The target was surface presentation of antigens protein SpaK, from Salmonella typhimurium.

Target sequence: MQHLDIAELVRSALEVSGCDPSLIGGIDSHSTIVLDLFALPSICISVKDDDVWIWAQLGADSMVVLQQRAYEILMTIMEGCHFARGGQLLLGEQNGELTLKALVHPDFLSDGEKFSTALNGFYNYLEVFSRSLMR

Starting nanobody, numbered sequentially along the chain: QLQLVESGGGLVQAGGSLRLSCTASGSTNYMGWFRQGPGKEREFVAYINIGSGFTYYADSVKGRFTISRDNAKNTLYLQMNSLKSEDTAVYYCAASLTFFTVGAVWGKGTRVTVSS

Predicted structure:
């Protein structure tokens, strides 16, 4: 049984991605870790029962845009997601907003470089979805 | 150590135009403009993913502002047209090797004042 230190995994992934270690503040492993982006919705990282979720809420109007862009959204989801268990991104709804989620495959939790790959992959999907939603 | 220098701020009448510049001293992959008006929180204005070329704008500036980059000069631009009084703010350039803001480097800002 491996005990996951999500805060250290996230810190390591940020460092591998090129963040200056002196600019990375404390990371609270007892709550959802929120990583702000320049323009896109924040990437959130949650641990539940040893499962690691990477997720983002896509904005207040995202359900309305879904009605207009459903085919494009579904086709993107159907491309698959290699860093997620089951090879698939999940699309859900929370508080009236679309939520993009990935249940991270254990192979991508082994070190900061692997987790950085998962974060980078999730960012790419988030950028595609946000471009569709921000038309 | 990456450094960002903004320029181009000033006083302009409503309806006018202004172009901001931000020169980076080193490599960047993600760059953006943020602004902070009097007594307000810093807010997002415009962003470019240099690798993909994707650009994004805050709703309040869409259609009026254009972000662009001169790779040869390592310089980011913000063309601001049809300026409004609510555009009055200090404008900050930000850049990073990653898409996260936690590791981003920020410029000192350039002031834009839009008079009515």
């Amino acid at each position: 049984m491996q005990h996951l230190d999500i805060a250290e995994l996230v810190r390591s992934a940020l460092e591998v991605s090129g963040c200056d270690p002196s600019l990375i503040g404390g990371i609270d492993s007892h709550s959802t870790i929120v990583l702000d982006l320049f323009a896109l919705p924040s990437i959130c990282i949650s641990v539940k029962d040893d499962d690691v979720w990477i997720w983002a809420q896509l904005g207040a109007d995202s359900m309305v845009v879904l009605q207009q862009r459903a085919y494009e959204i579904l086709m993107t989801i159907m491309e698959g997601c290699h860093f997620a268990r089951g090879g698939q991104l999940l699309l859900g709804e929370q508080n009236g907003e679309l939520t993009l989620k990935a249940l991270v495959h254990p192979d991508f939790l082994s070190d900061g470089e692997k987790f950085s790959t998962a974060l980078n992959g999730f960012y790419n999907y988030l950028e595609v979805f946000s471009r569709s939603l921000m038309r | 150590q990456l450094q960002l220098v903004e320029s181009g701020g000033g006083l302009v009448q409503a309806g006018g135009s202004l172009r901001l510049s931000c020169t980076a001293s080193g490599s960047t992959n993600y760059m953006g403009w943020f602004r902070q008006g009097p007594g307000k929180e810093r807010e997002f204005v415009a962003y470019i993913n240099i690798g993909s070329g994707f650009t994004y704008y805050a709703d309040s500036v869409k259609g009026r502002f254009t972000i662009s980059r001169d790779n040869a000069k390592n310089t980011l631009y913000l063309q601001m047209n049809s300026l409004k009084s609510e555009d009055t703010a200090v404008y900050y350039c930000a850049a990073s090797l990653t898409f996260f803001t936690v590791g981003a480097v920020w410029g000192k800002g350039t002031r834009v004042t839009v008079s009515s």

All structures and binding outcomes here are computer predictions rather than measurements.

## Candidate 1: G103A

The nanobody mutation G103A left predicted binding about the same. Glycine had only grazed target C19 and L23, and alanine's methyl group settled against C19. Other contacts came and went, and the starting design remained the current lead.

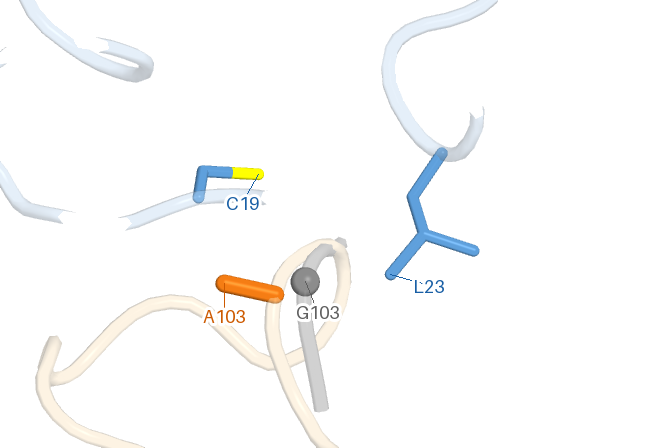
G103A beside target C19 and L23, with the old residue in gray, the new in orange and the target's in blue. Each close-up shows one of several predicted models, with close polar atoms joined by dashes; the text goes by what most predictions agree on, which may be fewer bonds.

## Candidate 2: F100M

F100M brought neither a predicted gain nor a loss. Methionine kept phenylalanine's contacts with target L14 and L35 but gave up L37 and L119, suggesting that this leucine patch did not require an aromatic ring.

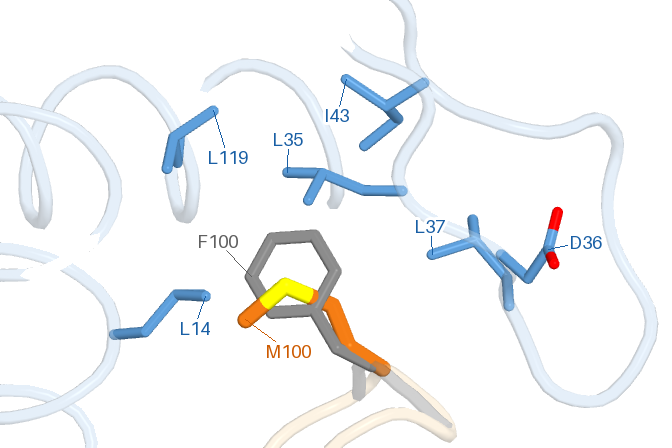
F100M among target L14, L35, L37 and L119.

## Candidate 3: Y56V, F100I, T101H

Together, Y56V, F100I and T101H were predicted to be neutral. Valine lost target L40, and isoleucine reached only L14 of the leucine patch. Histidine dropped threonine's additional hydrogen bond to target D36 but kept the backbone-to-backbone one. New contacts elsewhere, including binder S52 bonding to target E127, may have compensated.

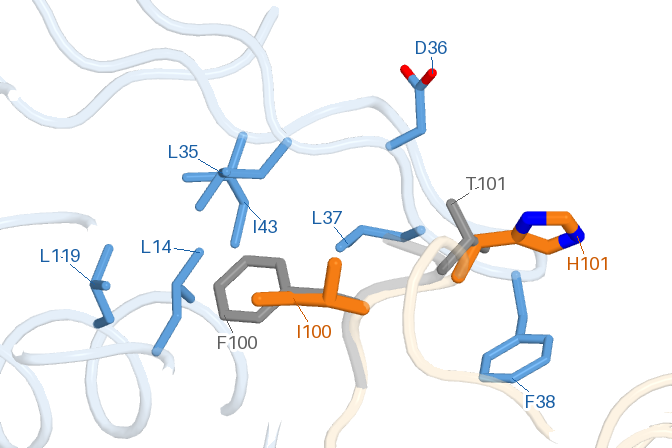
F100I and T101H near target L14, D36, L37 and F38.

## Candidate 4: Y47M, A94I, A95W

Predicted binding held steady with Y47M, A94I and A95W. Methionine stayed against target F38 but lost tyrosine's contact with target A39 and its hydrogen bond to Y123. Isoleucine met F38 more fully than alanine had, perhaps offsetting this, while tryptophan found no lasting target contact.

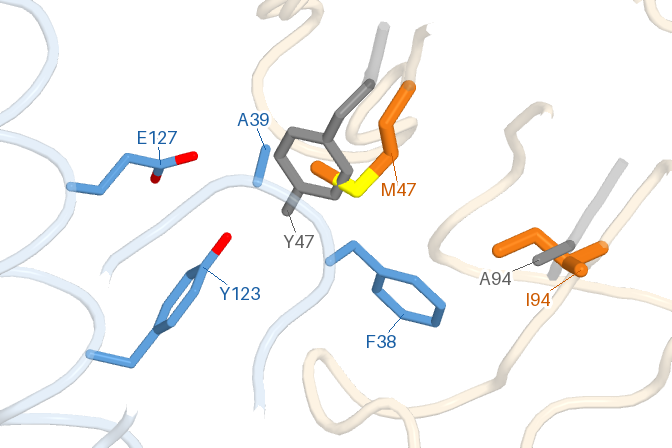
Y47M and A94I with target F38, A39 and Y123.

## Candidate 5: F100L

F100L made no appreciable difference to the prediction. Leucine retained target L14, L35 and L37, losing L119. As with methionine, a smaller hydrophobic side chain seemed sufficient.

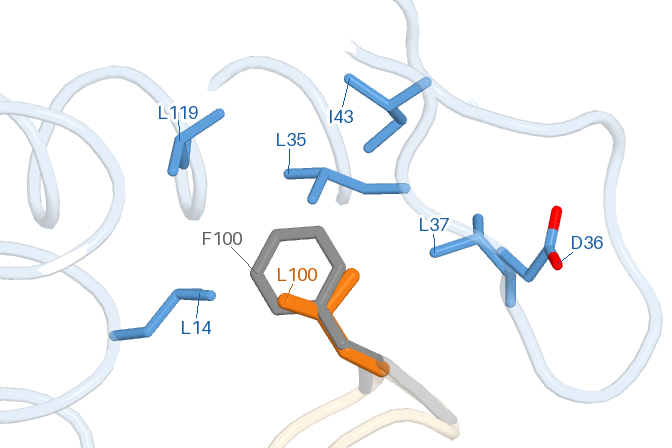
F100L amid target L14, L35, L37 and L119.

## Candidate 6: T98S

With T98S, predicted binding was essentially unchanged. Threonine had lain along target S17, G18 and C19, whereas serine, lacking its methyl group, touched only S17. The lost contacts apparently mattered little, and the starting design was still the current lead.

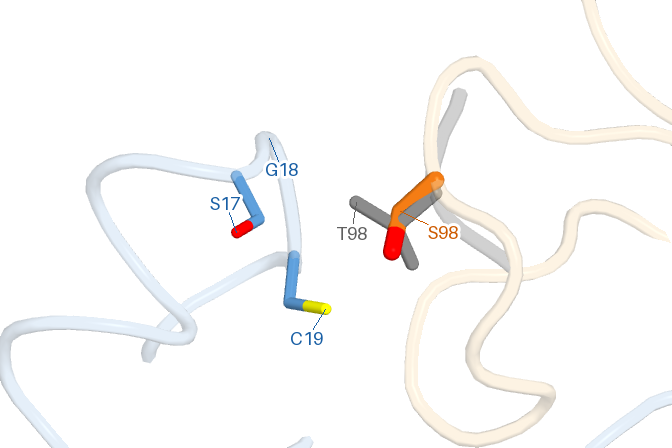
T98S alongside target S17, G18 and C19.

## Candidate 7: T101I

T101I produced a predicted gain and became the current lead. Isoleucine preserved the main-chain hydrogen bond with target D36 and the contacts with D36, L37 and F38, giving up threonine's additional bond to the D36 backbone. Both side chains branch near the backbone, but isoleucine is larger and nonpolar, which plausibly suited the neighboring leucine and phenylalanine. Binder S52 also bonded to target E127, though that had happened in neutral candidates too.

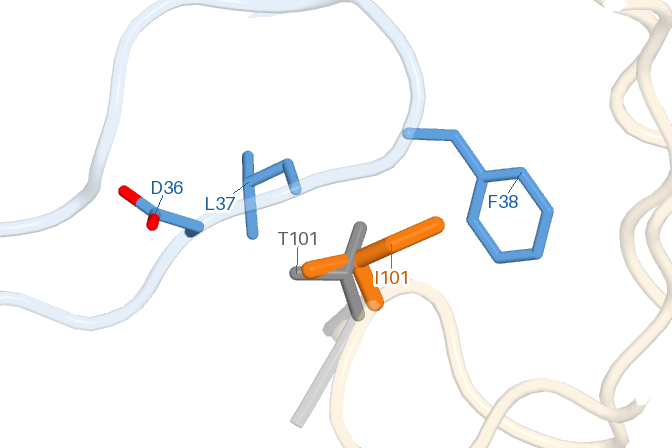
T101I against target D36, L37 and F38.

## Candidate 8: L97P

Adding L97P to the current lead was neutral in the prediction, and it was not retained. Leucine had made no consistent target contact, while proline rested on target G18 and C19. Losses elsewhere, including the bond from binder S52 to target E127, may have canceled any benefit.

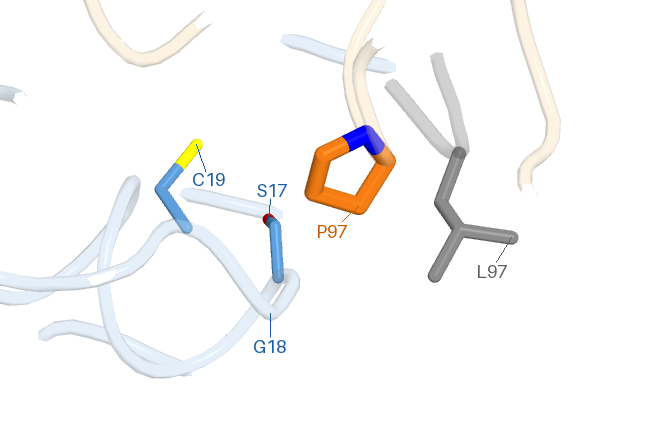
L97P near target S17, G18 and C19.

## Candidate 9: T98N, F99V, I101R

The combination of T98N, F99V and I101R caused a large predicted loss. Asparagine and arginine added hydrogen bonds to the target backbone at S17 and L37, respectively, while valine kept target L37 and Y123 but no longer reached N120. Removing the aromatic ring, or placing a charge beside hydrophobic target L37 and F38, could have outweighed the new bonds, but neither change was tested alone.

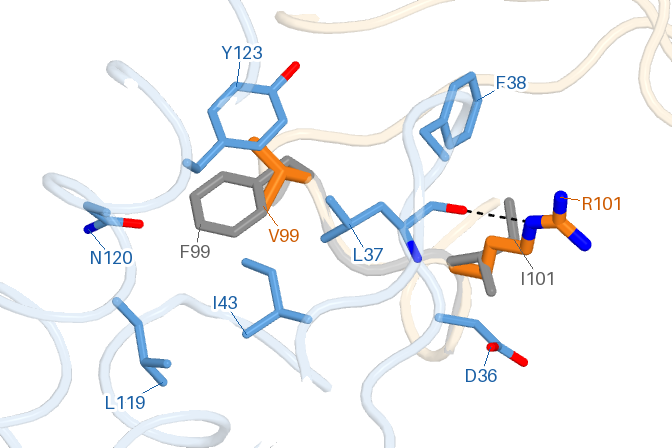
F99V and I101R with target L37, F38, N120 and Y123.

## Candidate 10: Y47L, F54E, Y56F

Y47L, F54E and Y56F also led to a steep predicted loss. Leucine could not supply tyrosine's hydrogen bond to target Y123, and position 56 traded target M134 for R131. Glutamate formed a salt bridge with target R131, but lost the ring's contact with target L40 and sat near the negatively charged E127, which also lost its bond to binder N49. Charge repulsion may have contributed, although the mutations were not separated.

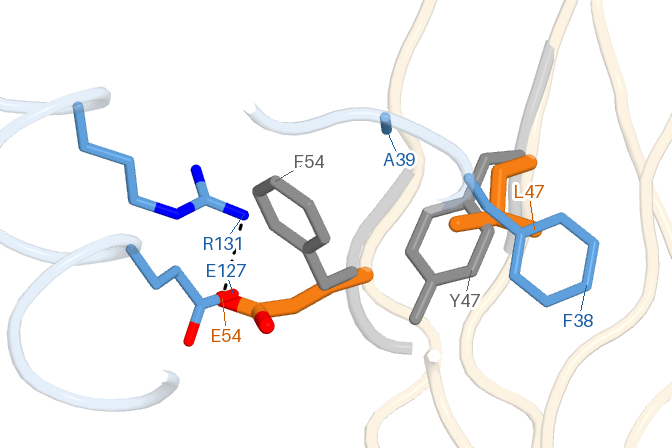
F54E and Y47L near target F38, A39, E127 and R131, with the old binder overlaid on the new pose.

## Candidate 11: S96G, L97P, F99Y

Combining S96G, L97P and F99Y yielded a predicted gain, and all three joined T101I in the current lead. Glycine largely withdrew from target F38, and proline again met target G18 and C19. Tyrosine kept phenylalanine's contacts with target L37, N120 and Y123 while adding hydrogen bonds to the L119 and N120 backbones and the N120 side chain. Its main chain also bonded to that of target F38.

A hydroxyl that finds polar partners without displacing its ring is an attractive explanation. Still, only L97P had been tried alone, without effect, so the gain belonged to the set.

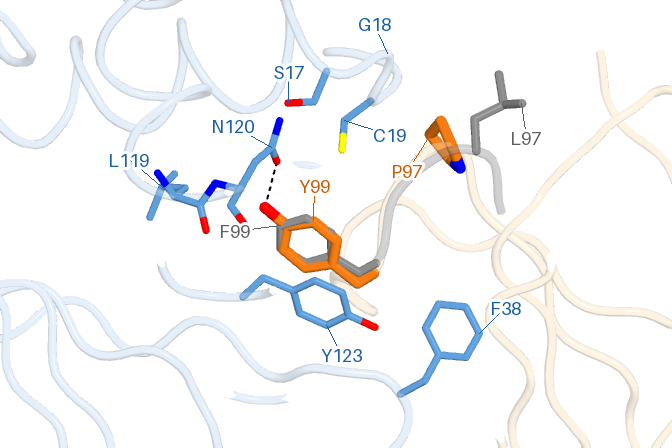
F99Y and L97P with target G18, C19, L119, N120 and Y123.

## Candidate 12: S52N, V102I, G103S

S52N, V102I and G103S left the prediction level with the current lead and were set aside. Asparagine preserved serine's hydrogen bond to target E127, isoleucine moved from target L14 and I24 to L23, and the new serine leaned on target C19. Contacts seemed to have been mostly exchanged rather than strengthened.

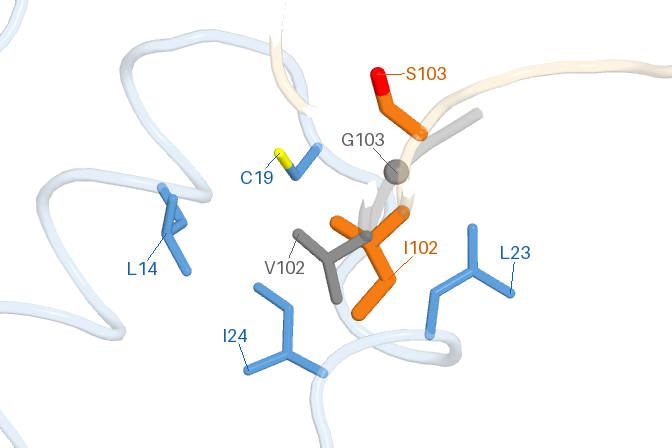
V102I and G103S near target L14, C19, L23 and I24.

## Candidate 13: T98S

Tried on the current lead, T98S again gave no predicted gain or loss, and was not kept. Threonine had rested against target S17, while serine merely brushed target S17, C19 and F38, consistent with a minor role for the methyl group.

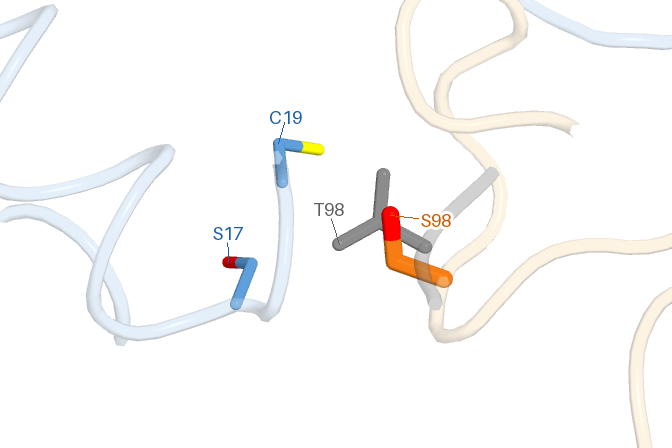
T98S beside target S17 and C19.

## Candidate 14: I50L, S52N, G96S

With I50L, S52N and G96S came a large predicted loss. Position 50 had no stable target contact before or after, asparagine maintained the bond to target E127, and serine regained contact with target F38. These contacts did not explain the result.

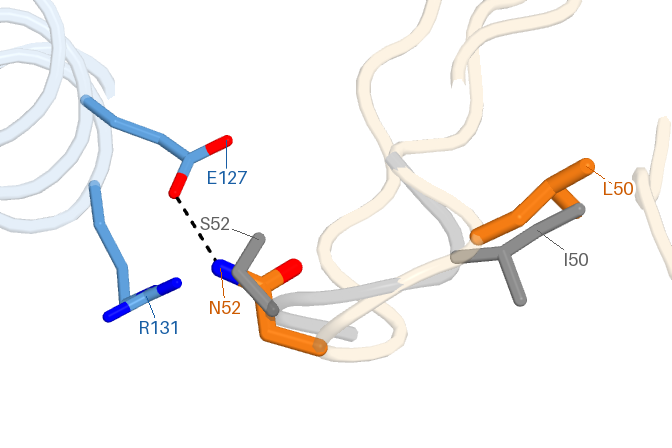
S52N and I50L with target E127 and R131.

## Candidate 15: T98S, V102I, G103S

T98S, V102I and G103S together gave a slight predicted gain and were carried forward. Binder S98 kept the contact with target S17, I102 shifted from target L14 and I24 to C19 and L23, and binder S103 met C19 more fully than glycine had. Closer packing around C19 may have helped, but each mutation had appeared in a neutral candidate, and none could be credited alone.

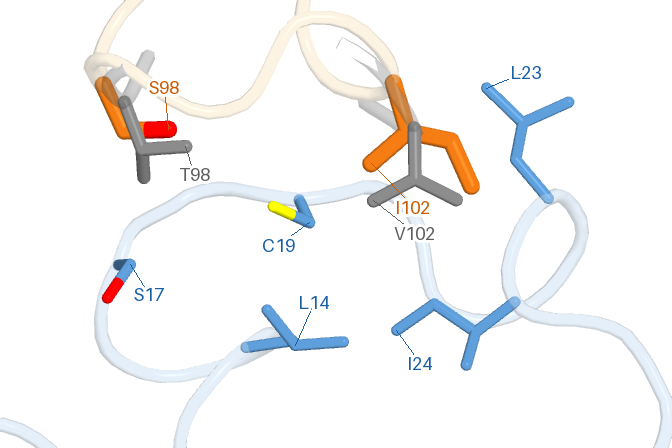
V102I and T98S among target L14, S17, C19, L23 and I24.

## What the predictions favored

Candidate 15 was the best design overall. Carrying S96G, L97P, T98S, F99Y, T101I, V102I and G103S, it showed a large predicted gain over the start and a confidently modelled interface.

Final sequence: QLQLVESGGGLVQAGGSLRLSCTASGSTNYMGWFRQGPGKEREFVAYINIGSGFTYYADSVKGRFTISRDNAKNTLYLQMNSLKSEDTAVYYCAAGPSYFIISAVWGKGTRVTVSS

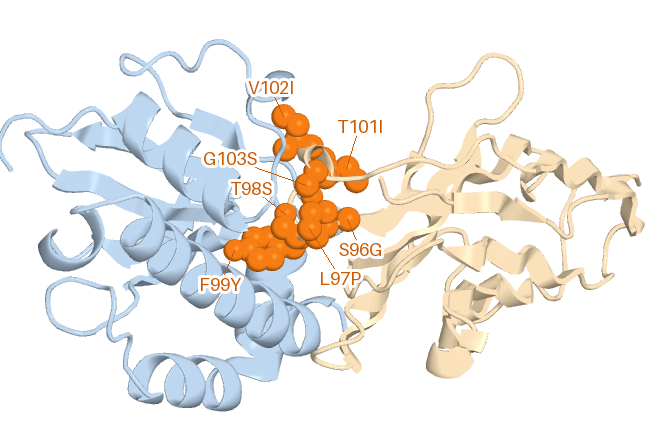
The final complex, with the target in pale blue, the binder in pale orange and side chains that differ from the start as orange spheres.

Against SpaK, the predictions favored a largely hydrophobic binder loop whose main chain, at positions 99 and 101, bonded to the target backbone at F38 and D36. The preferred loop had tyrosine at 99, combining an aromatic ring with hydrogen bonds around target N120, and isoleucine at 101 against target L37 and F38. Between them, position 100 accepted phenylalanine, leucine or methionine on the leucine patch. Binder positions 97, 98, 102 and 103 formed a more tolerant rim near target S17 to L23.

Outside that loop, the favored design kept binder F34 and Y47 against target F38, aromatic F54 and Y56 over target L40 and M134, and neutral polar N49 and S52 bonded to target E127. The predictions argued against combinations that shrank binder position 99 while charging 101, put an acid at 54 near target E127, or joined I50L with S52N and G96S. Each of those warnings came from a group of mutations, so none applies with certainty to a single substitution.